Designing a minibinder against a bacterial NAD(P)H-binding protein

The target was an NAD(P)H-binding protein from a Gammaproteobacteria bacterium, and the sequence used may represent just one domain of it. Its binding site was built mostly from loops, with some help from helices. All structures and binding effects described here were computed, and none was measured in an experiment.

Target sequence: MLRFPLTHSLRVAAALVVLTSTAATAQQRVLIIGGAGHAGSAVARMLIEQGDHVTAFVRATTDRYKLEGVPVDYVVGDAMIADEVAAALEGKQFDVMFETVQVWPGTEASYTQMYENFVPWAKRMGVKQFISIGGGCGENPREDCPLSPPLYELSQDMNRSEHILRDSGVPYTIIRVGVLIPSNPFHPDADKRSGTSYMTTDLTRFGGVLRVDLNEQIVACIGAERCLNKTFVIDDPTIKPQIDHWICKRANEGPVVSGNVPACGPMPRVTEAQLRGNP

Starting binder, a helical design of 66 residues: MKLDRLIRDDLEYLMEMFYQFQPYLTKSEIEEMIKILEDMRDNTTDDEIKEQLDRIINQAREKLEE

Predicted complex (target, then binder):
């Protein structure tokens, strides 16, 4: 059974040619914390294509296969261990840091610990922008938060990390994500999606977004003055029916069974037009 | 090895879906997910993947018993 995408190598070669045409603009030196994961590798590819220099912060045990053939540098350490972060970053200089490490419920990892480890280095280096994915519920208590219980706990950890970042004096961009719909990594056209997401400073909103579109908004914020020292909620009107469906199911407390949830209706499908950015 | 890469990608996708939507999953959906996760556990030699699989399988079984 063949489950691998078949087109990666040709796109990388073409992207390198295009990136040389953008060298007339200022290049950013970007550290991606978790740069070999799904989101980190996708953002790394996009930054390389636009002529930026990318360093991926990875654990020693990380399989780097998502970045094979991609001209990124590596620094190695456990993001949860202050001395390992220090050893990896000593003597380095970055313009931008972007954090995209996945913390899973029930592990010892925490966003708070990670930000305590990295933010002092960002300050010492004079990092021009630290990009953080924030918790979707922000300051809201449990009863006002649509997130599942384990993700509410992660959202609170992320909220503490946002405060560490805001209080540091490092210029920041915080993008709070409510519902994140992961792209199917085996969908052959996942990297071709046009973005339809938007960001708002109305922090009372609870939004939802596809991961591919979130990654596009992250890249669009790198080096963008309009994103500096802002906290955003990201939302996407093209997938709002899918988001509202899941919120509606929670409000009704019923199980989801095909044809048995008439008050909320069936799960709206993401269409090919929506994947291509045509509502 | 290549199989462990596929298992890790599939596991991470399933973990994202489970944690986001676990209040809304039916017992039948949870049971199907456990079967998939147990098959992945039988086919991996990576200790980190096994630890993640054991954790989510236990959490899914606890949810099933609620």
């Amino acid at each position: 059974m063949l489950r691998f995408p078949l087109t990666h190598s040709l796109r990388v070669a073409a992207a390198l040619v295009v990136l040389t045409s953008t060298a007339a603009t200022a290049q950013q030196r970007v550290l991606i914390i978790g740069g070999a994961g799904h989101a980190g590798s996708a953002v790394a590819r996009m930054l390389i294509e636009q002529g930026d220099h990318v360093t991926a912060f990875v654990r020693a045990t990380t399989d780097r296969y998502k970045l094979e053939g991609v001209p990124v540098d590596y620094v190695v350490g456990d993001a949860m261990i202050a001395d390992e972060v220090a050893a990896a970053l000593e003597g380095k200089q970055f313009d931008v840091m972007f954090e995209t490490v996945q913390v899973w419920p029930g592990t010892e990892a925490s966003y708070t610990q990670m930000y305590e480890n990295f933010v002092p280095w960002a300050k010492r280096m004079g990092v021009k922008q630290f990009i953080s994915i924030g918790g979707g519920c922000g300051e809201n208590p449990r009863e006002d938060c649509p997130l599942s219980p384990p993700l509410y706990e992660l959202s609170q950890d992320m909220n503490r990390s946002e405060h560490i970042l805001r209080d540091s004096g490092v210029p920041y961009t915080i993008i709070r994500v409510g519902v994140l719909i992961p792209s199917n990594p085996f969908h052959p056209d996942a990297d071709k999606r046009s973005g339809t997401s938007y960001m708002t400073t109305d922090l009372t909103r609870f939004g939802g977004v596809l991961r591919v579109d979130l990654n596009e908004q992250i890249v669009a914020c790198i080096g963008a003055e309009r994103c500096l020292n802002k906290t955003f909620v990201i939302d996407d009107p093209t997938i709002k029916p899918q988001i509202d469906h899941w919120i509606c199911k929670r409000a009704n407390e019923g199980p989801v069974v095909s044809g048995n949830v008439p008050a909320c209706g069936p799960m709206p499908r993401v269409t090919e037009a929506q994947l291509r950015g045509n509502p | 090895m290549k199989l462990d890469r596929l298992i890790r990608d599939d596991l991470e996708y399933l973990m994202e879906m489970f944690y986001q939507f676990q209040p809304y999953l039916t017992k039948s959906e949870i049971e199907e997910m456990i079967k998939i996760l147990e098959d992945m556990r039988d086919n991996t030699t990576d200790d980190e993947i096994k630890e993640q699989l054991d954790r989510i399988i236990n959490q899914a079984r606890e949810k099933l018993e609620e």

One part of the target's site was polar and charged, comprising Arg59, Thr61, Asp63, Tyr65, Lys66 and Glu68. Another offered rings and nonpolar side chains, including Trp104, Pro105, Pro150 and Leu151. A further loop ran from Gly178 to Phe186, and Arg211 supplied a positive charge. The binder laid its first helix across these features and added a few contacts from its third. Each trial altered the parent, meaning the best design up to that point, and was compared with it.

Trial 1 changed the binder's Glu48 to Phe. This third-helix glutamate had formed a salt bridge with the target's Arg59 and a hydrogen bond with Thr61. The variant came out behind in the prediction. The new ring only grazed Arg59, and elsewhere the binder's Glu12 lost its contact with the target's Trp104. Phenylalanine has neither a charge nor a polar group, so it probably gave up useful interactions and gained little in return.

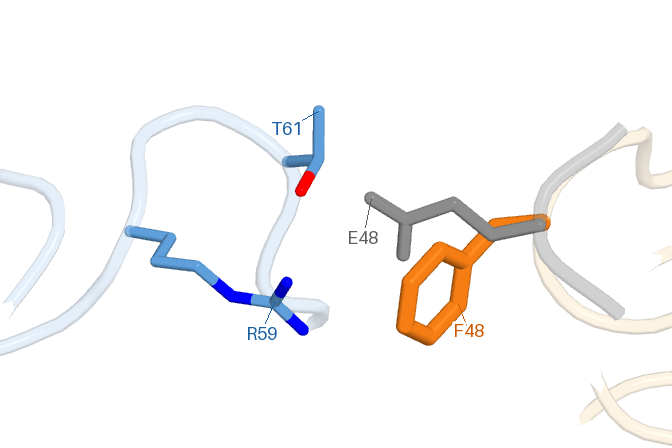
Glu48 to Phe beside the target's Arg59 and Thr61, with the old side chain in gray, the new one in orange and target residues in blue. Throughout, dashed lines are the polar contacts of just the one model drawn; only those that persist from model to model count as bonds in the text.

Trial 2 changed Lys2 to Tyr and Tyr24 to Leu, both in the binder's first helix. Lys2 had no consistent partner, while Tyr24 had rested against the target's Trp246, Lys249 and Arg250. Predicted affinity fell sharply, and the binder could no longer be placed reliably. Leucine may have been too small to cover the surface the tyrosine had reached, but the two changes could not be judged separately.

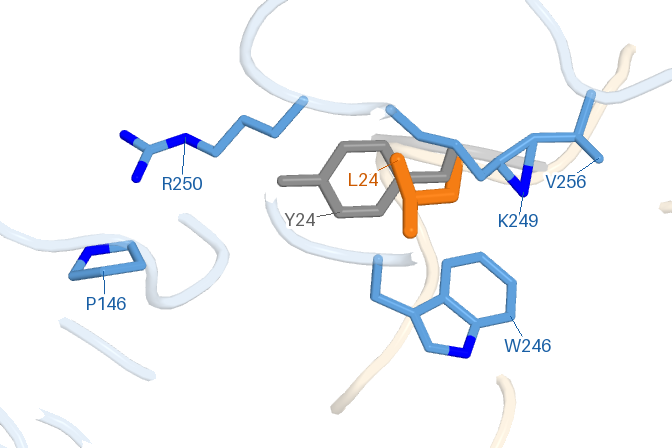
Tyr24 to Leu, overlaid on the parent's pose, near the target's Trp246, Lys249 and Arg250.

Trial 3 changed the binder's Phe21 to Tyr. The phenylalanine, in the first helix, had leaned on the target's Trp246. The calculation strongly disfavored the variant and gave it no dependable position on the target. The only addition was a hydroxyl group, which suggested that this spot lacked either the room for it or a partner to satisfy it.

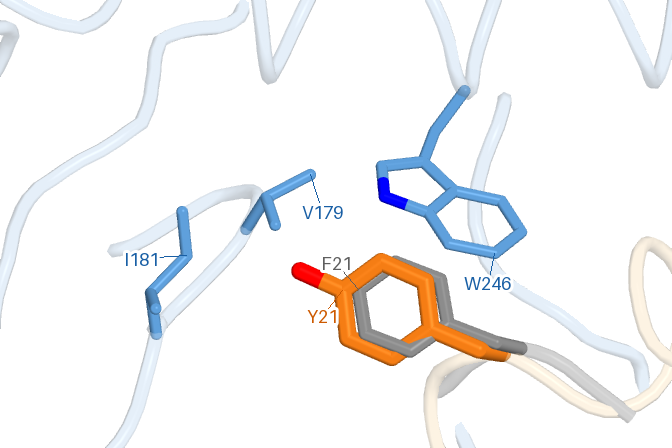
Phe21 to Tyr, overlaid on the parent's pose, with the target's Val179, Ile181 and Trp246.

Trial 4 changed Gln59 to Val in the binder's third helix, where the glutamine had just brushed the target's Pro105 and Gly106. This design came out far behind in the prediction, with an uncertain binding pose. Such faint contacts did not explain so large an effect. Valine branches close to the backbone and suits a helix less well than glutamine, so the cost may have arisen within the binder.

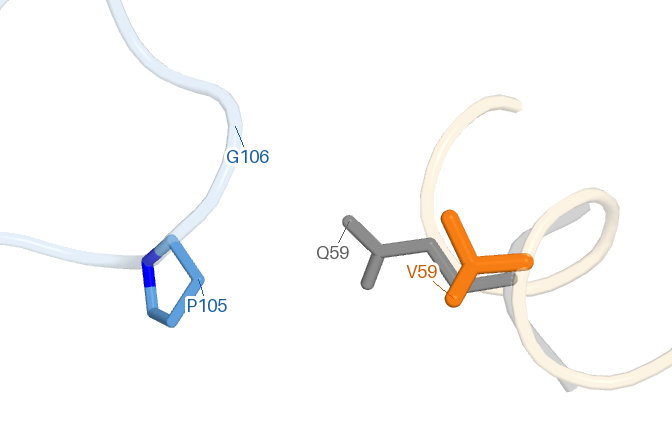
Gln59 to Val, overlaid on the parent's pose, beside the target's Pro105 and Gly106.

Trial 5 changed the binder's Arg5 to Lys. Near the start of the first helix, the arginine had made salt bridges with the target's Asp63 and Glu68 while lying against Asp63 and Tyr65. Predicted affinity fell steeply, and no trustworthy complex emerged. Positive charge alone was evidently not enough. Arginine's broad, flat guanidinium group can donate hydrogen bonds in several directions, and lysine's compact amino group was probably less able to serve both acids.

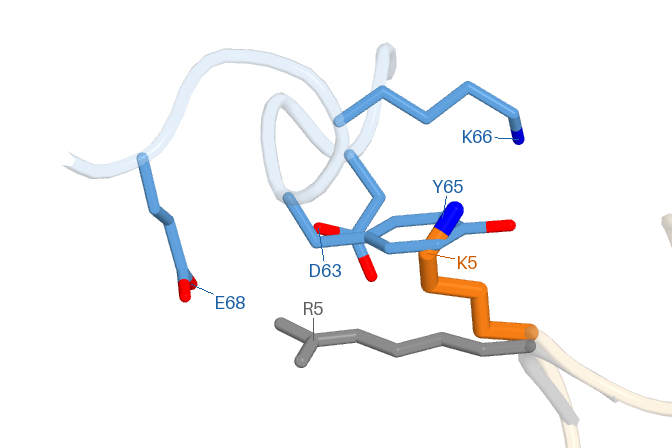
Arg5 to Lys, overlaid on the parent's pose, among the target's Asp63, Tyr65, Lys66 and Glu68.

Trial 6 changed the binder's Lys2 to Gly, at a position with no lasting hold on the target. The variant was heavily disfavored by the calculation, and its placement was unreliable. No lost contact accounted for this, although glycine's flexibility might have loosened the start of the helix. Since a change at position 2 could do this much alone, the result of trial 2 could not safely be blamed on the loss of Tyr24.

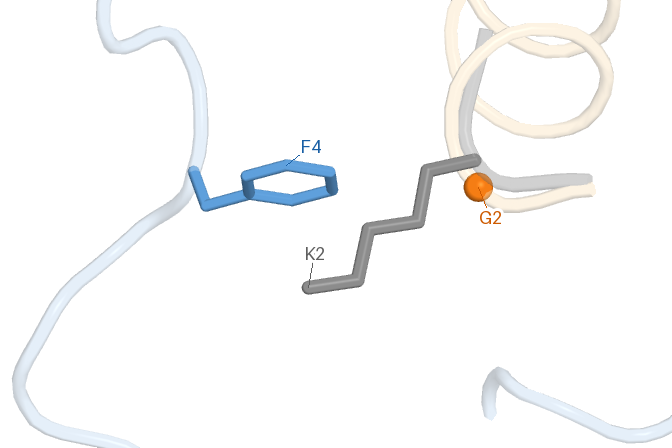
Lys2 to Gly, overlaid on the parent's pose, with the target's Phe4.

Trial 7 changed Gln20 to Val in the binder's first helix. The glutamine had sat against the target's Leu151 and hydrogen-bonded to the backbone of Leu180. Predicted affinity fell. Valine made only glancing contact with the target's Leu151, Val179 and Trp246, and the hydrogen bond from the binder's Glu48 to Thr61 also disappeared. Even among nonpolar neighbors, a target backbone group needs a polar partner, and this position seemed to call for glutamine's reach and amide tip.

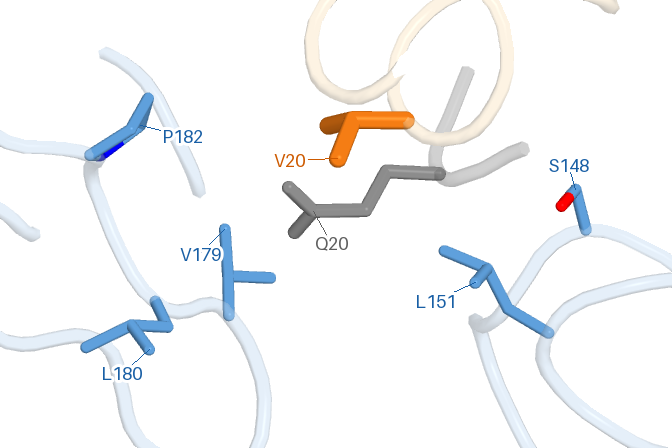
Gln20 to Val, surrounded by the target's Leu151, Val179, Leu180 and Pro182.

Trial 8 changed the binder's Arg5 to Leu, replacing the residue that had engaged the target's Asp63, Tyr65 and Glu68. The design landed far behind the parent in the prediction and had no well-defined pose. Leucine suits a helix but cannot form salt bridges. Together with the lysine result, this suggested that the acidic patch needed both the charge and the shape of arginine.

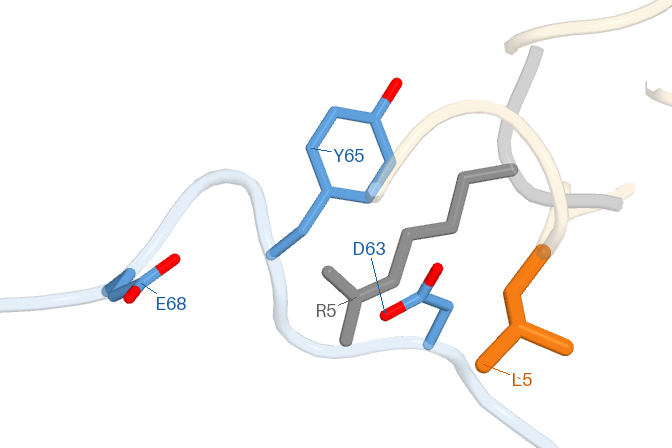
Arg5 to Leu beside the target's Asp63, Tyr65 and Glu68.

Trial 9 changed the binder's Tyr19 to Gln and Phe21 to Leu. Tyr19 had nestled among the target's Trp104, Pro105, Pro150 and Leu151, with a backbone hydrogen bond involving Ser148, and Phe21 had touched Trp246. The pair was strongly disfavored by the calculation, which could not settle on a complex. Aromatic rings fit well against prolines and tryptophans, so removing both probably cost much close packing. How the loss divided between them was unknown.

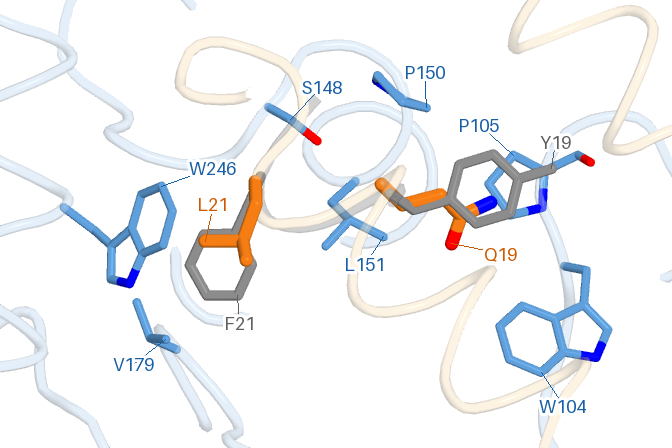
Tyr19 to Gln and Phe21 to Leu, overlaid on the parent's pose, with the target's Trp104, Pro105, Leu151 and Trp246.

Trial 10 changed the binder's Glu16 to Gln and Tyr19 to Gln. Glu16 had lain against the target's Trp104 and Pro182 and formed a salt bridge with Arg211, about one helical turn from where Tyr19 met Trp104 and its neighbors. Predicted affinity again fell a long way, leaving the pose in doubt. Glutamine kept glutamate's size but lacked the charge that complemented Arg211. That was a plausible cost, though the missing tyrosine ring could equally have been responsible.

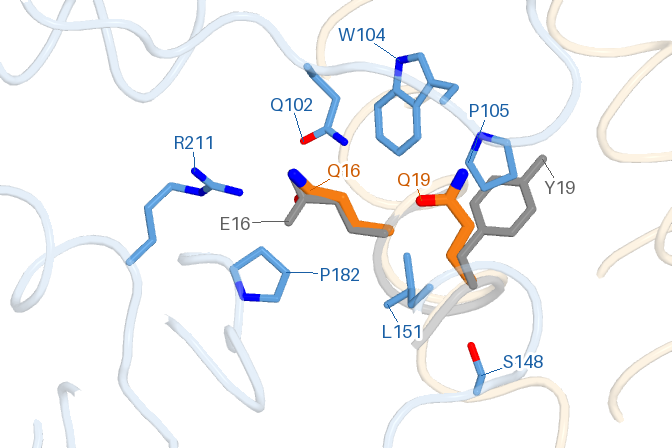
Glu16 to Gln and Tyr19 to Gln, overlaid on the parent's pose, near the target's Trp104, Pro182 and Arg211.

Trial 11 changed the binder's Glu12 to Tyr and Phe21 to Val. Glu12 had hydrogen-bonded to the target's His38 and touched Trp104, while Phe21 had met Trp246. The variant came out far behind in the prediction and could not be positioned with any certainty. Tyrosine may have crowded His38, or valine may have left a gap. Every replacement of Phe21 had now accompanied a large predicted loss, but only the tyrosine had been tested alone.

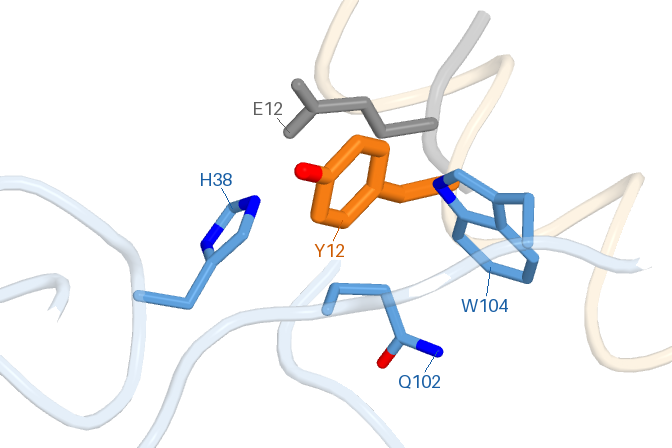
Glu12 to Tyr beside the target's His38, Gln102 and Trp104.

Trial 12 changed the binder's Glu48 to Lys, at the position paired with the target's Arg59 and Thr61. The fall in predicted affinity was large, and no reliable pose remained. Lysine would have brought a positive charge toward Arg59. The two trials here fitted a simple electrostatic reading, in which removing the attraction was costly and turning it into repulsion was costlier still.

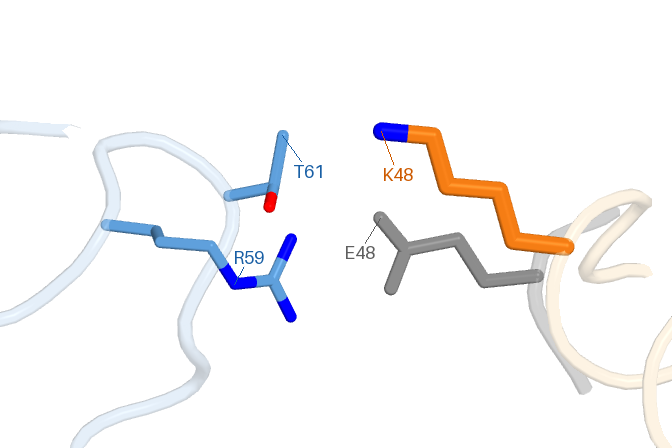
Glu48 to Lys, overlaid on the parent's pose, facing the target's Arg59 and Thr61.

Trial 13 changed Met17 to Ile in the binder's first helix, where the methionine had rested on the target's Pro182. This variant came out ahead in the prediction and became the parent. The binder shifted on the target, and isoleucine touched Pro182 only lightly, so the direct contact did not explain the gain. A shorter, stiffer nonpolar side chain may have allowed the helix as a whole to seat better.

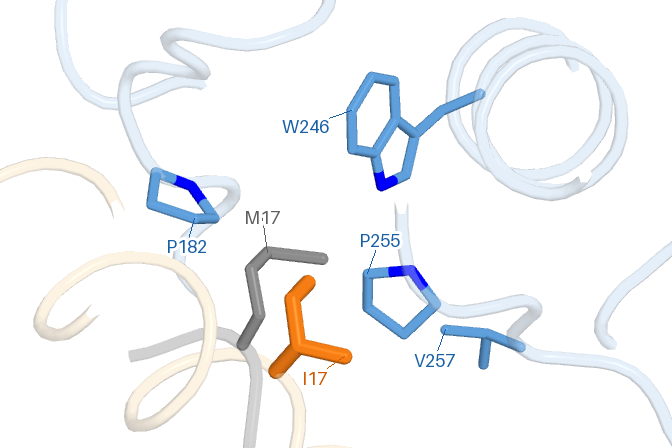
Met17 to Ile, with the target's Pro182, Trp246, Pro255 and Val257.

Trial 14 changed the binder's Asp10 to Tyr and Pro23 to Met. In the new parent, Asp10 had only skimmed the target's Pro185 and Phe186, and Pro23 had sat against Ser148. Predicted affinity rose, and both changes were carried forward along with Ile17. Tyr10 lay against Phe186, while Met23 kept the contact with Ser148. The pose shifted again, bringing the binder's Asp9 against the target's Tyr65, Tyr13 against Ser183, and Phe21 against Pro182. A ring was probably a better neighbor for Phe186 than a carboxylate, and replacing proline may have made the helix more regular. Neither change was tested alone, so the credit belonged to the pair.

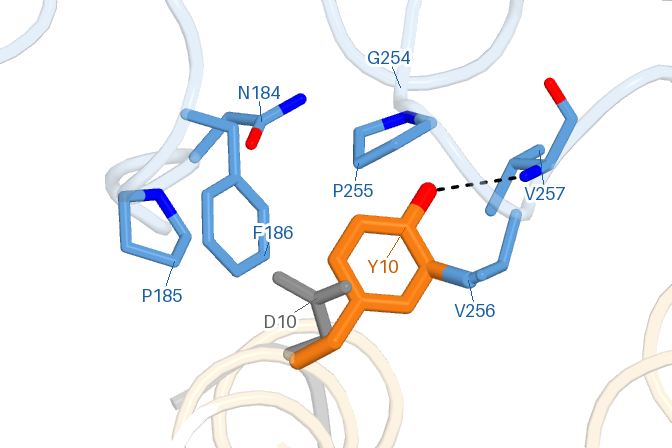
Asp10 to Tyr beside the target's Asn184, Pro185 and Phe186.

Trial 15 changed the binder's Tyr13 to Arg. In the parent, this first-helix tyrosine had stretched along the target's Pro182, Ser183, Asn184 and Pro185. The calculation strongly disfavored the change and found no convincing arrangement of the two proteins. This uncharged, proline-rich stretch probably suited an aromatic ring better than a flexible side chain whose charge it could not balance.

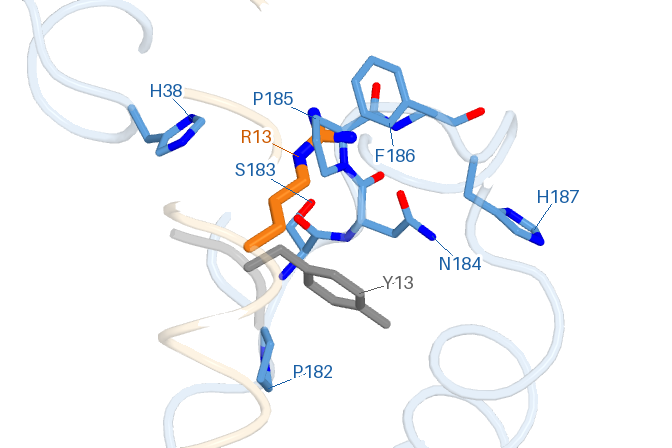
Tyr13 to Arg, overlaid on the parent's pose, along the target's loop from Pro182 to His187.

Trial 16 changed Asn43 to Leu in the binder's second helix, where the asparagine had made no regular contact with the target. Predicted affinity was essentially unchanged, and the parent was kept. Leucine likewise found no steady partner, as might be expected away from the interface. A salt bridge appeared between the binder's Asp39 and the target's Arg269, but it brought no evident benefit.

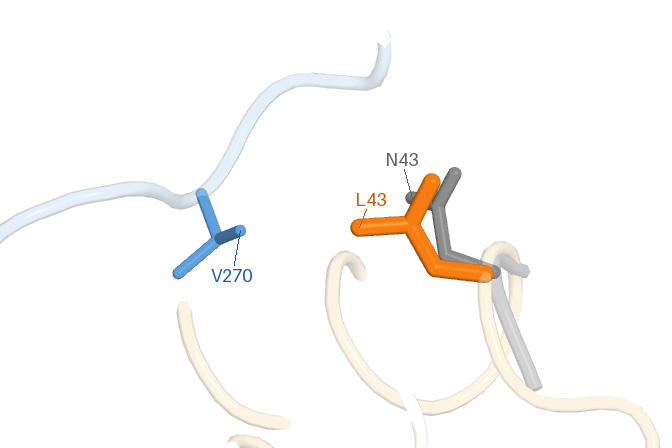
Asn43 to Leu, with the target's Val270.

The best design overall was the one from trial 14, carrying Asp10 to Tyr, Met17 to Ile and Pro23 to Met. It came out far ahead of the starting binder in the prediction, and its interface was modelled with confidence.

Final binder sequence: MKLDRLIRDYLEYLMEIFYQFQMYLTKSEIEEMIKILEDMRDNTTDDEIKEQLDRIINQAREKLEE

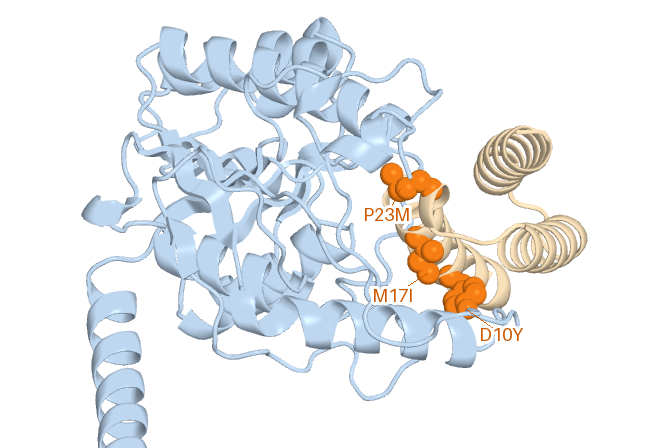
The whole final complex, with the target in pale blue, the binder in pale orange and the side chains that differ from the start as orange spheres.

Taken together, the predictions favored a binder whose first helix carried most of the interface, with specific polar partners set among rings. Single changes supported arginine at binder position 5 for the target's Asp63 and Glu68, glutamine at 20 for the backbone of Leu180, and, in the third helix, glutamate at 48 for Arg59 and Thr61. They also supported tyrosine at 13 along the Pro182 loop and phenylalanine at 21, which finally lay against the target's Val179, Pro182 and Ile247. The binder's Glu16, paired with Arg211, and Tyr19, beside Trp104, looked important too, although they were changed only in combinations. Asp9 and Arg55 were never varied, but held contacts with the target's Tyr65 and Lys66 and with Gly106 and Thr107, respectively.

The predicted gains came from isoleucine at binder position 17 and from tyrosine at 10 together with methionine at 23, each time with a shift in pose. The calculations argued against removing or reversing a paired charge, treating lysine as equivalent to arginine, adding a hydroxyl at 21, and placing a positive charge at 13. They also disfavored glycine at 2 and valine at 59, so a position with little target contact was not necessarily free to change.